Mutating a nanobody against an Amycolatopsis carrier domain

The surface covered by this nanobody was made of two helical stretches and neighboring loop residues, with hydrophobic side chains lying among serines and acidic groups. It belonged to a carrier domain-containing protein from Amycolatopsis. All structures here were modelled, and whether a mutation strengthened, weakened or maintained binding was decided by computation, with nothing measured.

Target sequence: MTVYERVEAMLTKAFGVEPEAISREATFDEMDLDSLAQVEFSEVLSEAFGFDLDSEEFVKLENLGELIDMLERQEARA

Starting nanobody: QVQLVETGGGLVQPGGSLRLSCTASGFTFSKNWLTWYRQAPGKQRELVAVIEPDERTKNYTDSVRGRFTISRDNTKNMVYLQMNSLKPEDTAVYYCNVLLSNSWGQGTQVTVSS

This is the structural model for those sequences.
């Protein structure tokens, strides 16, 4: 599965995000993920990908596409 | 490295109040999201509250909304949790943290019992 497909599955299955709301351009607010949900999501991501996410970089993300690009860069280093 | 020290816990009666404090170091405090978690015996640690760097944007889990208030002082590297109208189900060890940190302090025990 691609990074995008893995993240999409987490959003739909664990966070209840409607599939129609998911796109690379979607903001976390547009997916109805408030700051509480974003903290929980970041923890699920860190565990699932098995590497540390930079908290300062995470809080600067504007949309899902930036998150996917960040995850792809880190996974490619492995 | 991230270091966190929680204080302010204690034994209180239902309906009582406590104010928890946390000192934090090892990261850029003023630019990060800060959190409070709690862990009751036999349960998983749960996120309770989050506050953003602007000191105004806050969120809470439903079970504490309206009763707990998270706050921060960026000049002192301090985060706080004011807990009012405490209930027995609030009994837990409380931990502060910063977004995505794997480091945990000792926590501070809050016990709500008559």
């Amino acid at each position: 599965m691609t990074v995008y497909e893995r993240v999409e599955a987490m959003l739909t299955k664990a966070f209840g995000v409607e599939p129609e709301a998911i796109s690379r351009e979607a903001t976390f607010d547009e997916m109805d993920l408030d700051s509480l949900a974003q903290v929980e999501f970041s923890e699920v991501l860190s565990e699932a990908f098995g590497f540390d996410l930079d908290s300062e970089e995470f809080v600067k993300l504007e949309n899902l596409g930036e998150l996917i690009d960040m995850l792809e860069r880190q996974e490619a280093r492995a | 490295q991230v270091q966190l020290v929680e204080t302010g816990g204690g034994l209180v009666q239902p309906g009582g109040s406590l104010r928890l404090s946390c000192t934090a170091s090892g990261f850029t405090f003023s630019k990060n999201w800060l959190t409070w978690y709690r862990q009751a015996p036999g349960k998983q640690r749960e996120l309770v509250a989050v506050i953003e760097p602007d000191e105004r944007t806050k969120n809470y889990t439903d079970s504490v909304r309206g009763r707990f208030t998270i706050s921060r002082d960026n000049t002192k590297n301090m985060v706080y949790l004011q807990m009012n109208s405490l209930k027995p189900e609030d009994t837990a060890v409380y931990y502060c943290n910063v977004l995505l940190s794997n480091s945990w302090g000792q926590g501070t025990q809050v016990t709500v019992s008559s």

Residues are numbered sequentially along each chain, so nanobody positions may differ from standard antibody numbering. On the target, one helical stretch ran from Ser35 to Ser46 and the other from Ser55 to Val59, with Asp34 and Asp52 to Asp54 in loops. The nanobody, or binder, met this surface with its three variable loops (CDR1, CDR2 and CDR3) and part of its framework. Each candidate was made from, and compared with, the best design so far, called the parent sequence.

1. Changing binder Thr28 to Arg, in CDR1, was computed to be unfavorable. The threonine had made a hydrogen bond to target Glu56, whereas the arginine packed against that glutamate and formed a salt bridge with it. An exposed ion pair can gain little once the costs of displacing water and ordering a long side chain are paid, but the contacts alone did not explain the loss. Thr28 was kept.

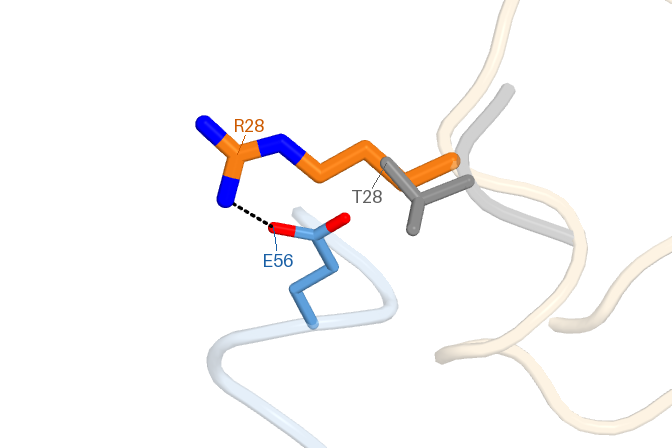
Binder Thr28 to Arg beside target Glu56, with the old side chain gray, the new one orange and target residues blue. The close-ups each come from a single predicted structure, whose polar contacts are dashed; a bond that most other predictions lack is treated as absent in the text.

2. The CDR3 mutation Asn102 to Asp was predicted to destabilize the complex greatly. In the parent sequence, Asn102 hydrogen-bonded to target Asp52; the candidate could not be placed on the target with confidence. Aspartate has nearly the shape of asparagine but lacks its hydrogen-bond donor and carries a negative charge, so repulsion from Asp52 was a likely cause. The mutation was dropped.

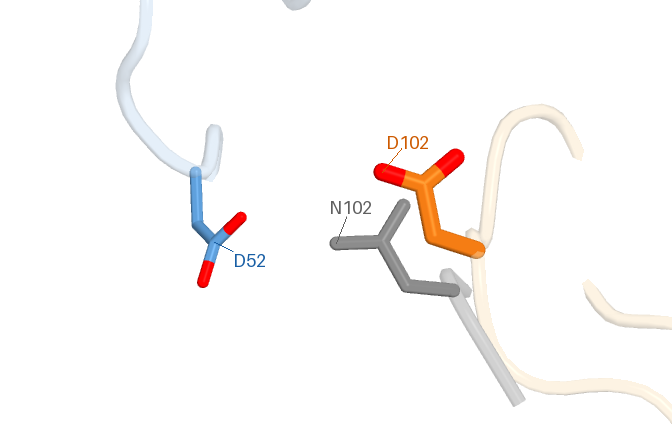
Binder Asn102 to Asp, laid onto the parent pose, with target Asp52.

3. Mutating the same Asn102 to Lys was computed to be roughly neutral. A salt bridge to target Asp52 replaced the hydrogen bond. Together with the previous candidate, this suggested that the position needed a suitable partner for a carboxylate, and that a neutral donor served about as well as a positive one. The parent sequence stayed as it was.

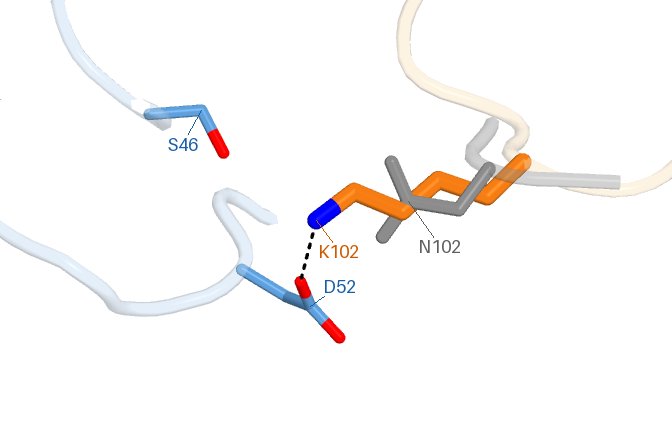
Binder Asn102 to Lys with target Ser46 and Asp52.

4. Thr28 to Arg in CDR1, combined with Leu99 to Asn in CDR3, was computed to be highly unfavorable. No reliable binding arrangement emerged. Thr28 had bonded to target Glu56, and Leu99 had rested against target Val39, Ser55 and Phe58. Since Arg28 alone had cost less in this same parent, the additional damage pointed to Asn99, whose polar amide would be poorly satisfied between a valine and a phenylalanine. Neither mutation was retained.

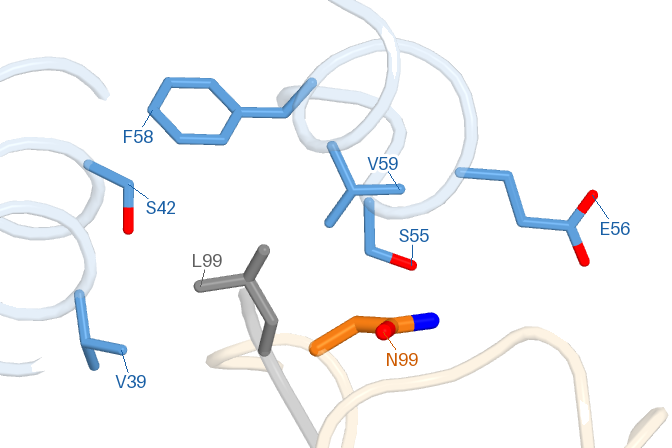
Binder Leu99 to Asn, laid onto the parent pose, with target Val39, Ser42, Ser55, Glu56, Phe58 and Val59.

5. The next candidate paired Val50 to Pro in CDR2 with Leu99 to Ser in CDR3, and a large destabilization of the complex was predicted. Its position on the target was uncertain. Binder Val50 had covered target Ser35, Leu36 and Val39, so both mutations altered side chains that touched Val39. Proline could have distorted the backbone, and serine would have offered a small polar group in place of the leucine's hydrophobic bulk. Their effects could not be separated, and both were discarded.

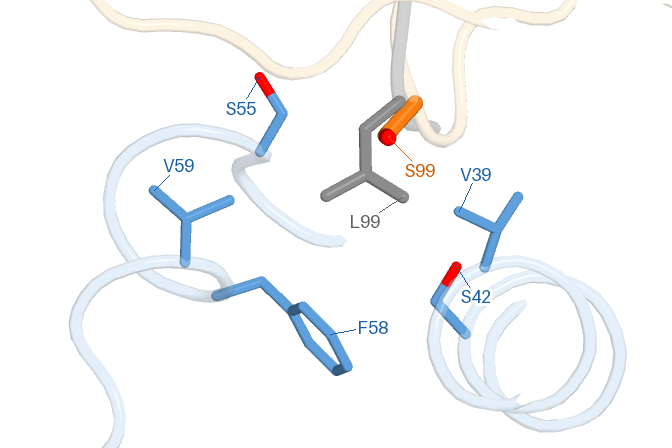
Binder Leu99 to Ser, laid onto the parent pose, with target Val39, Ser42, Ser55, Phe58 and Val59.

6. Replacing binder Thr28 with Lys was computed to be strongly unfavorable. The threonine's hydrogen bond to target Glu56 was given up, and the model no longer settled on a dependable pose. Lysine could in principle have paired with the glutamate, so the size of the loss had no clear explanation. As with arginine, placing a positive charge near Glu56 was not enough, and the threonine remained.

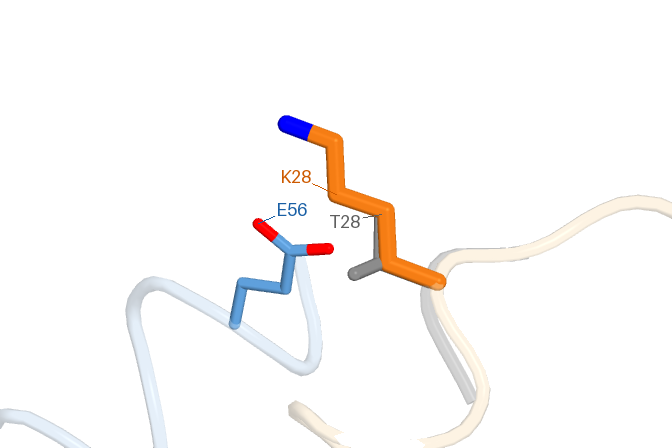
Binder Thr28 to Lys, laid onto the parent pose, with target Glu56.

7. With Trp33 changed to Asn in CDR1, the complex was predicted to be severely destabilized. The tryptophan had lain across target Ser35, Gln38, Val39 and Val59, spanning both helical stretches, and without it no convincing complex was modelled. A short polar side chain probably could not replace the broad indole ring or shield the two valines from water. Trp33 was kept.

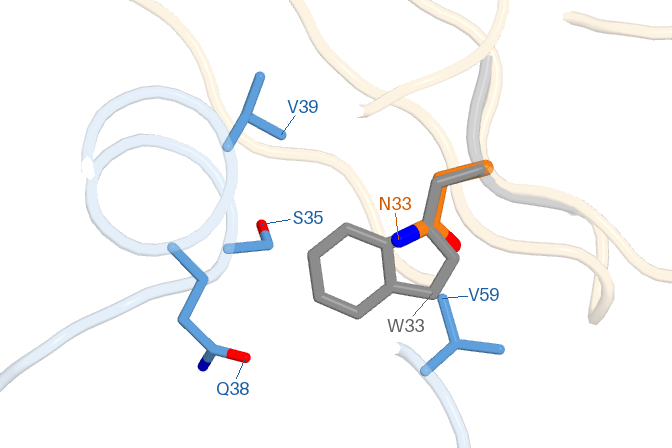
Binder Trp33 to Asn, laid onto the parent pose, with target Ser35, Gln38, Val39 and Val59.

8. Asn32 to Asp, also in CDR1, was computed to be unfavorable by a wide margin. The asparagine had hydrogen-bonded to target Ser55, while the candidate yielded no trustworthy pose. Aspartate can accept a hydrogen bond from serine, but here it would have removed a donor and brought a negative charge close to target Glu56. Either change could have been responsible, and the mutation was not carried forward.

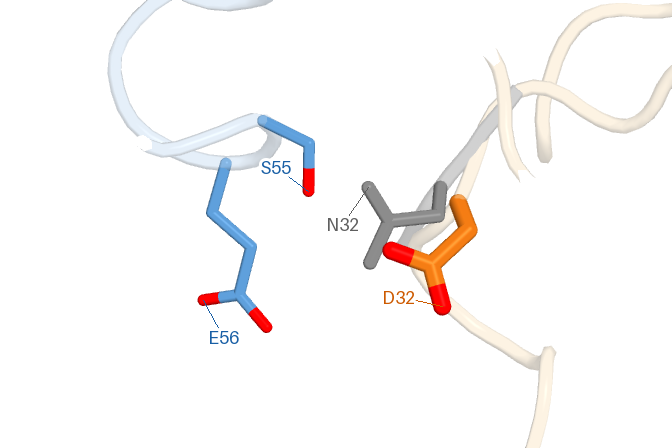
Binder Asn32 to Asp, laid onto the parent pose, with target Ser55 and Glu56.

9. Together, Leu34 to Met in CDR1 and Leu100 to Gly in CDR3 were predicted to destabilize the complex sharply. The candidate's placement was left unresolved. Binder Leu34 had made no persistent contact with the target, whereas Leu100 had nestled against target Ser42, Leu53, Ser55 and Phe58. Glycine would have emptied that space and loosened the loop, making it the likelier cause, although neither mutation was tested alone. Both leucines stayed.

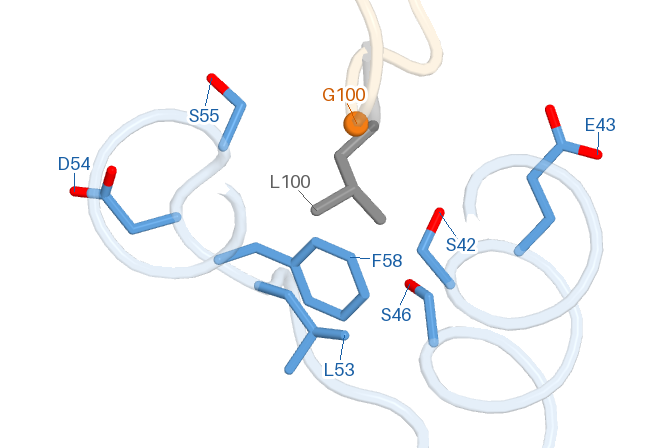
Binder Leu100 to Gly, laid onto the parent pose, with target Ser42, Glu43, Ser46, Leu53, Asp54, Ser55 and Phe58.

10. Exchanging Leu99 for Ile in CDR3 was computed to be favorable. Leucine had touched target Val39, Ser55 and Phe58; isoleucine kept the two hydrophobic partners and lost the serine. The two side chains are the same size, but isoleucine branches closer to the backbone, which may have improved the fit or steadied the loop. The predicted gain came with no added contact. This candidate became the parent sequence.

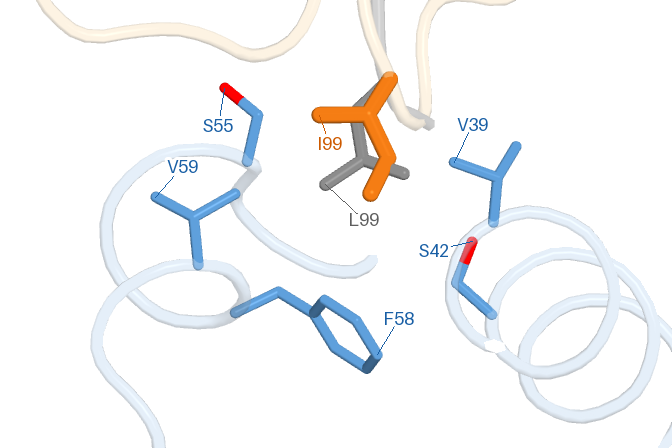
Binder Leu99 to Ile with target Val39, Ser42, Ser55, Phe58 and Val59.

11. Thr28 to Arg, now on the parent sequence carrying Ile99, was predicted to destabilize the complex heavily. Thr28 only grazed target Glu56 in this parent, yet the arginine candidate had no well-defined pose. Losing so faint a contact did not account for the result. The penalty was larger than with leucine at position 99, suggesting that the effect depended on the surrounding sequence. The mutation was set aside.

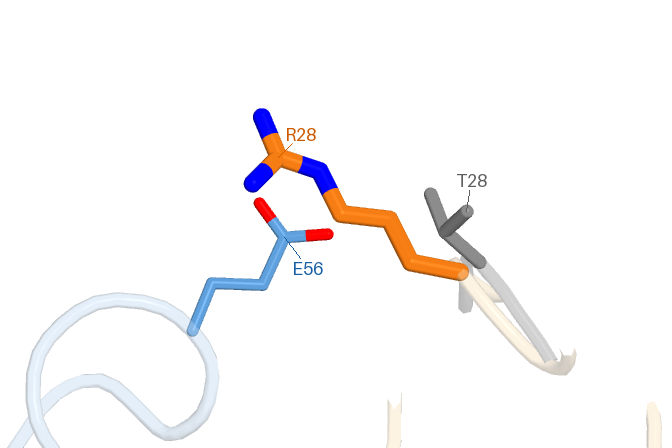
Binder Thr28 to Arg, laid onto the parent pose, with target Glu56.

12. Mutation of Ile99 to Tyr in CDR3 was computed to be unfavorable. The tyrosine kept the packing on target Val39 and Phe58, reached Ser42 and Val59 as well, and hydrogen-bonded to Ser42. Elsewhere, however, binder Asn32 lost its hydrogen bond to target Ser55, binder Thr35 came off Val39, and binder Leu100 came off Ser42. The large ring appeared to win its own contacts at its neighbors' expense, and Ile99 was retained.

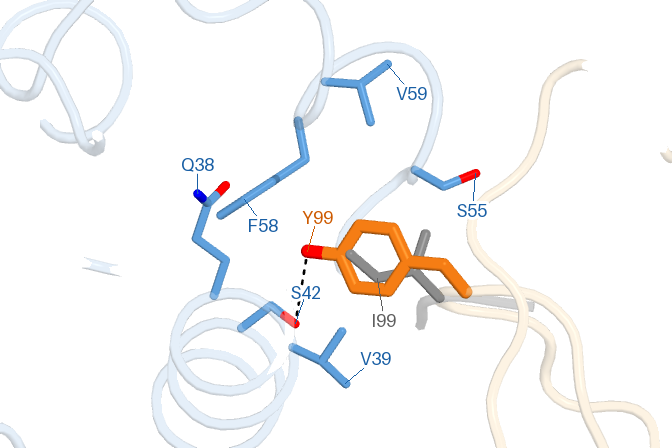
Binder Ile99 to Tyr with target Gln38, Val39, Ser42, Ser55, Phe58 and Val59.

13. For Val50 to Trp in CDR2, the computed effect was very unfavorable. The valine had fitted against target Ser35, Leu36 and Val39, and the tryptophan candidate could not be positioned reliably. Both residues are hydrophobic, so size was the more plausible problem: an indole probably could not fit where the compact valine already met the helix. The parent sequence was unchanged.

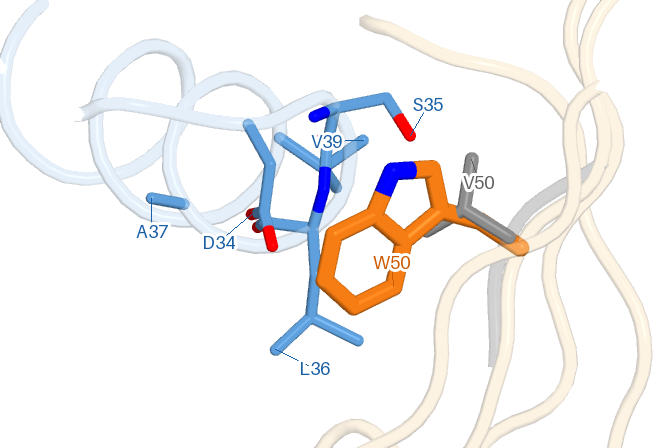
Binder Val50 to Trp, laid onto the parent pose, with target Asp34, Ser35, Leu36, Ala37 and Val39.

14. Shortening Lys58 to Ala in CDR2 was predicted to stabilize the complex. Neither side chain made lasting contact with the target, so the interface offered no direct explanation. An indirect effect was conceivable, because the next binder residue, Asn59, had contacted target Asp34 and Leu36 in the starting design. Ala58 joined Ile99 in the parent sequence.

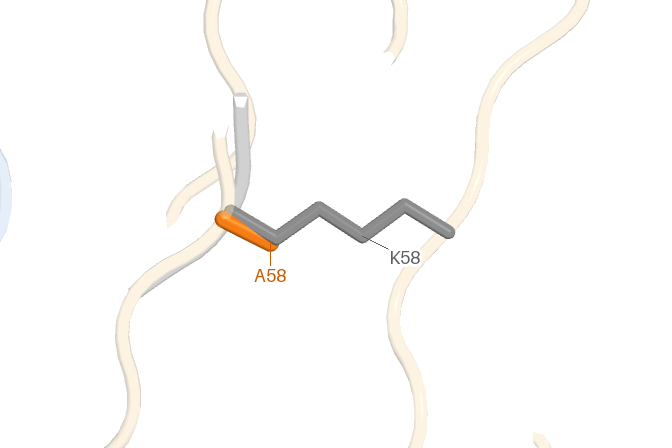
Binder Lys58 to Ala, with no target residue close enough to be drawn.

15. Arg56 to Ile, nearby in CDR2, was predicted to leave the stability of the complex about the same. Neither residue engaged the target steadily, which was consistent with so large a chemical change making little difference. It also showed that removing a positive charge from this loop did not always bring a predicted gain. Arg56 stayed.

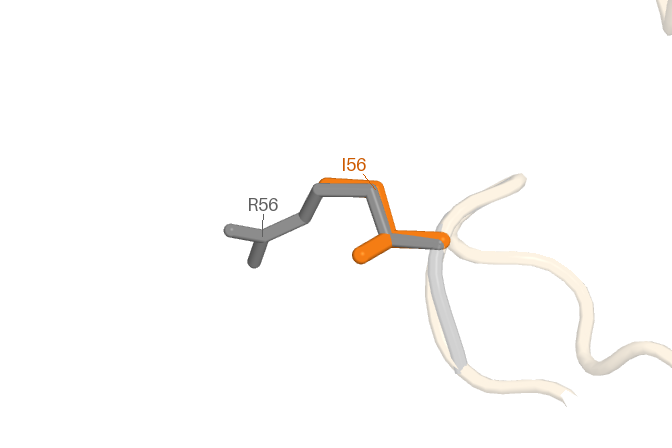
Binder Arg56 to Ile, with no target residue near enough to be drawn.

16. Thr28 to Arg in CDR1, accompanied by Pro53 to Thr in CDR2, was computed to be favorable. Thr28 had hydrogen-bonded to target Glu56 in this parent; Arg28 packed on it and formed a salt bridge. Binder Lys31 also came to rest on Glu56, and binder Asn32 gained a hydrogen bond to its backbone, while binder Thr35 left target Val39 and Ile99 left target Phe58. Position 53 had no steady target contact before or after, though removing the proline may have let the loops adjust. The same salt bridge had accompanied a predicted loss in candidate 1, and the parent sequence had since changed, so neither mutation could be credited alone. Both were carried forward.

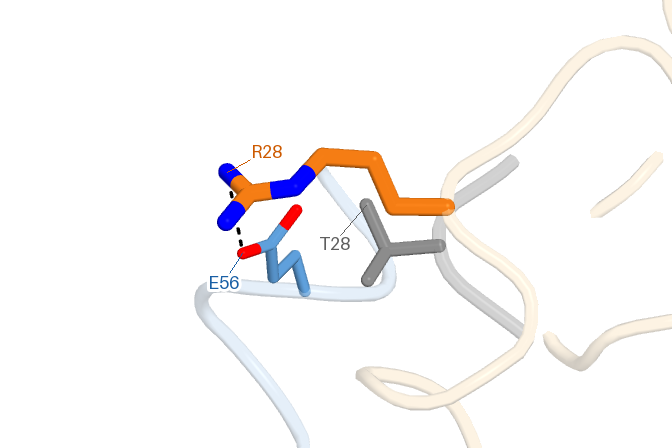
Binder Thr28 to Arg shown with target Glu56.

Candidate 16 was the best design overall. It carried Thr28 to Arg, Pro53 to Thr, Lys58 to Ala and Leu99 to Ile. Its interface was modelled with confidence, and the complex was predicted to be far more stable than the starting one.

Final nanobody: QVQLVETGGGLVQPGGSLRLSCTASGFRFSKNWLTWYRQAPGKQRELVAVIETDERTANYTDSVRGRFTISRDNTKNMVYLQMNSLKPEDTAVYYCNVILSNSWGQGTQVTVSS

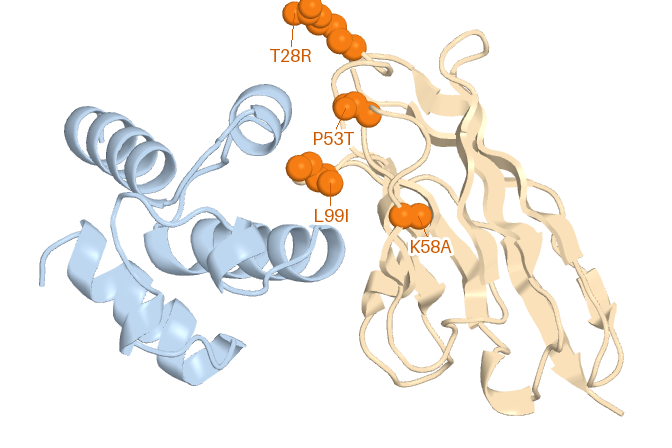
The whole final complex, with the target pale blue, the binder pale orange and the side chains that differ from the start as orange spheres.

For this target, the predictions favored close-fitting hydrophobic cover over Leu36, Val39, Phe58 and Val59. On the binder, that meant a broad aromatic Trp33, a compact Val50, and medium aliphatic side chains at 99 and 100, with isoleucine preferred at 99. Framework Leu47 extended the cover, though it was never varied.

Around this core, the predictions favored hydrogen-bond donors: binder Asn32 for target Ser55 and the Glu56 backbone, and Asn or Lys at 102 for target Asp52. Further hydrogen bonds, untested by mutation, ran from binder Tyr37 to target Glu43 and from binder Glu52 and Asn59 to target Ser35. Arg28 was favored opposite Glu56 only in the company of Thr53, Ala58 and Ile99. The predictions argued against aspartate at 32 or 102, lysine at 28, bulky rings at 50 or 99, and small or polar replacements in the hydrophobic core.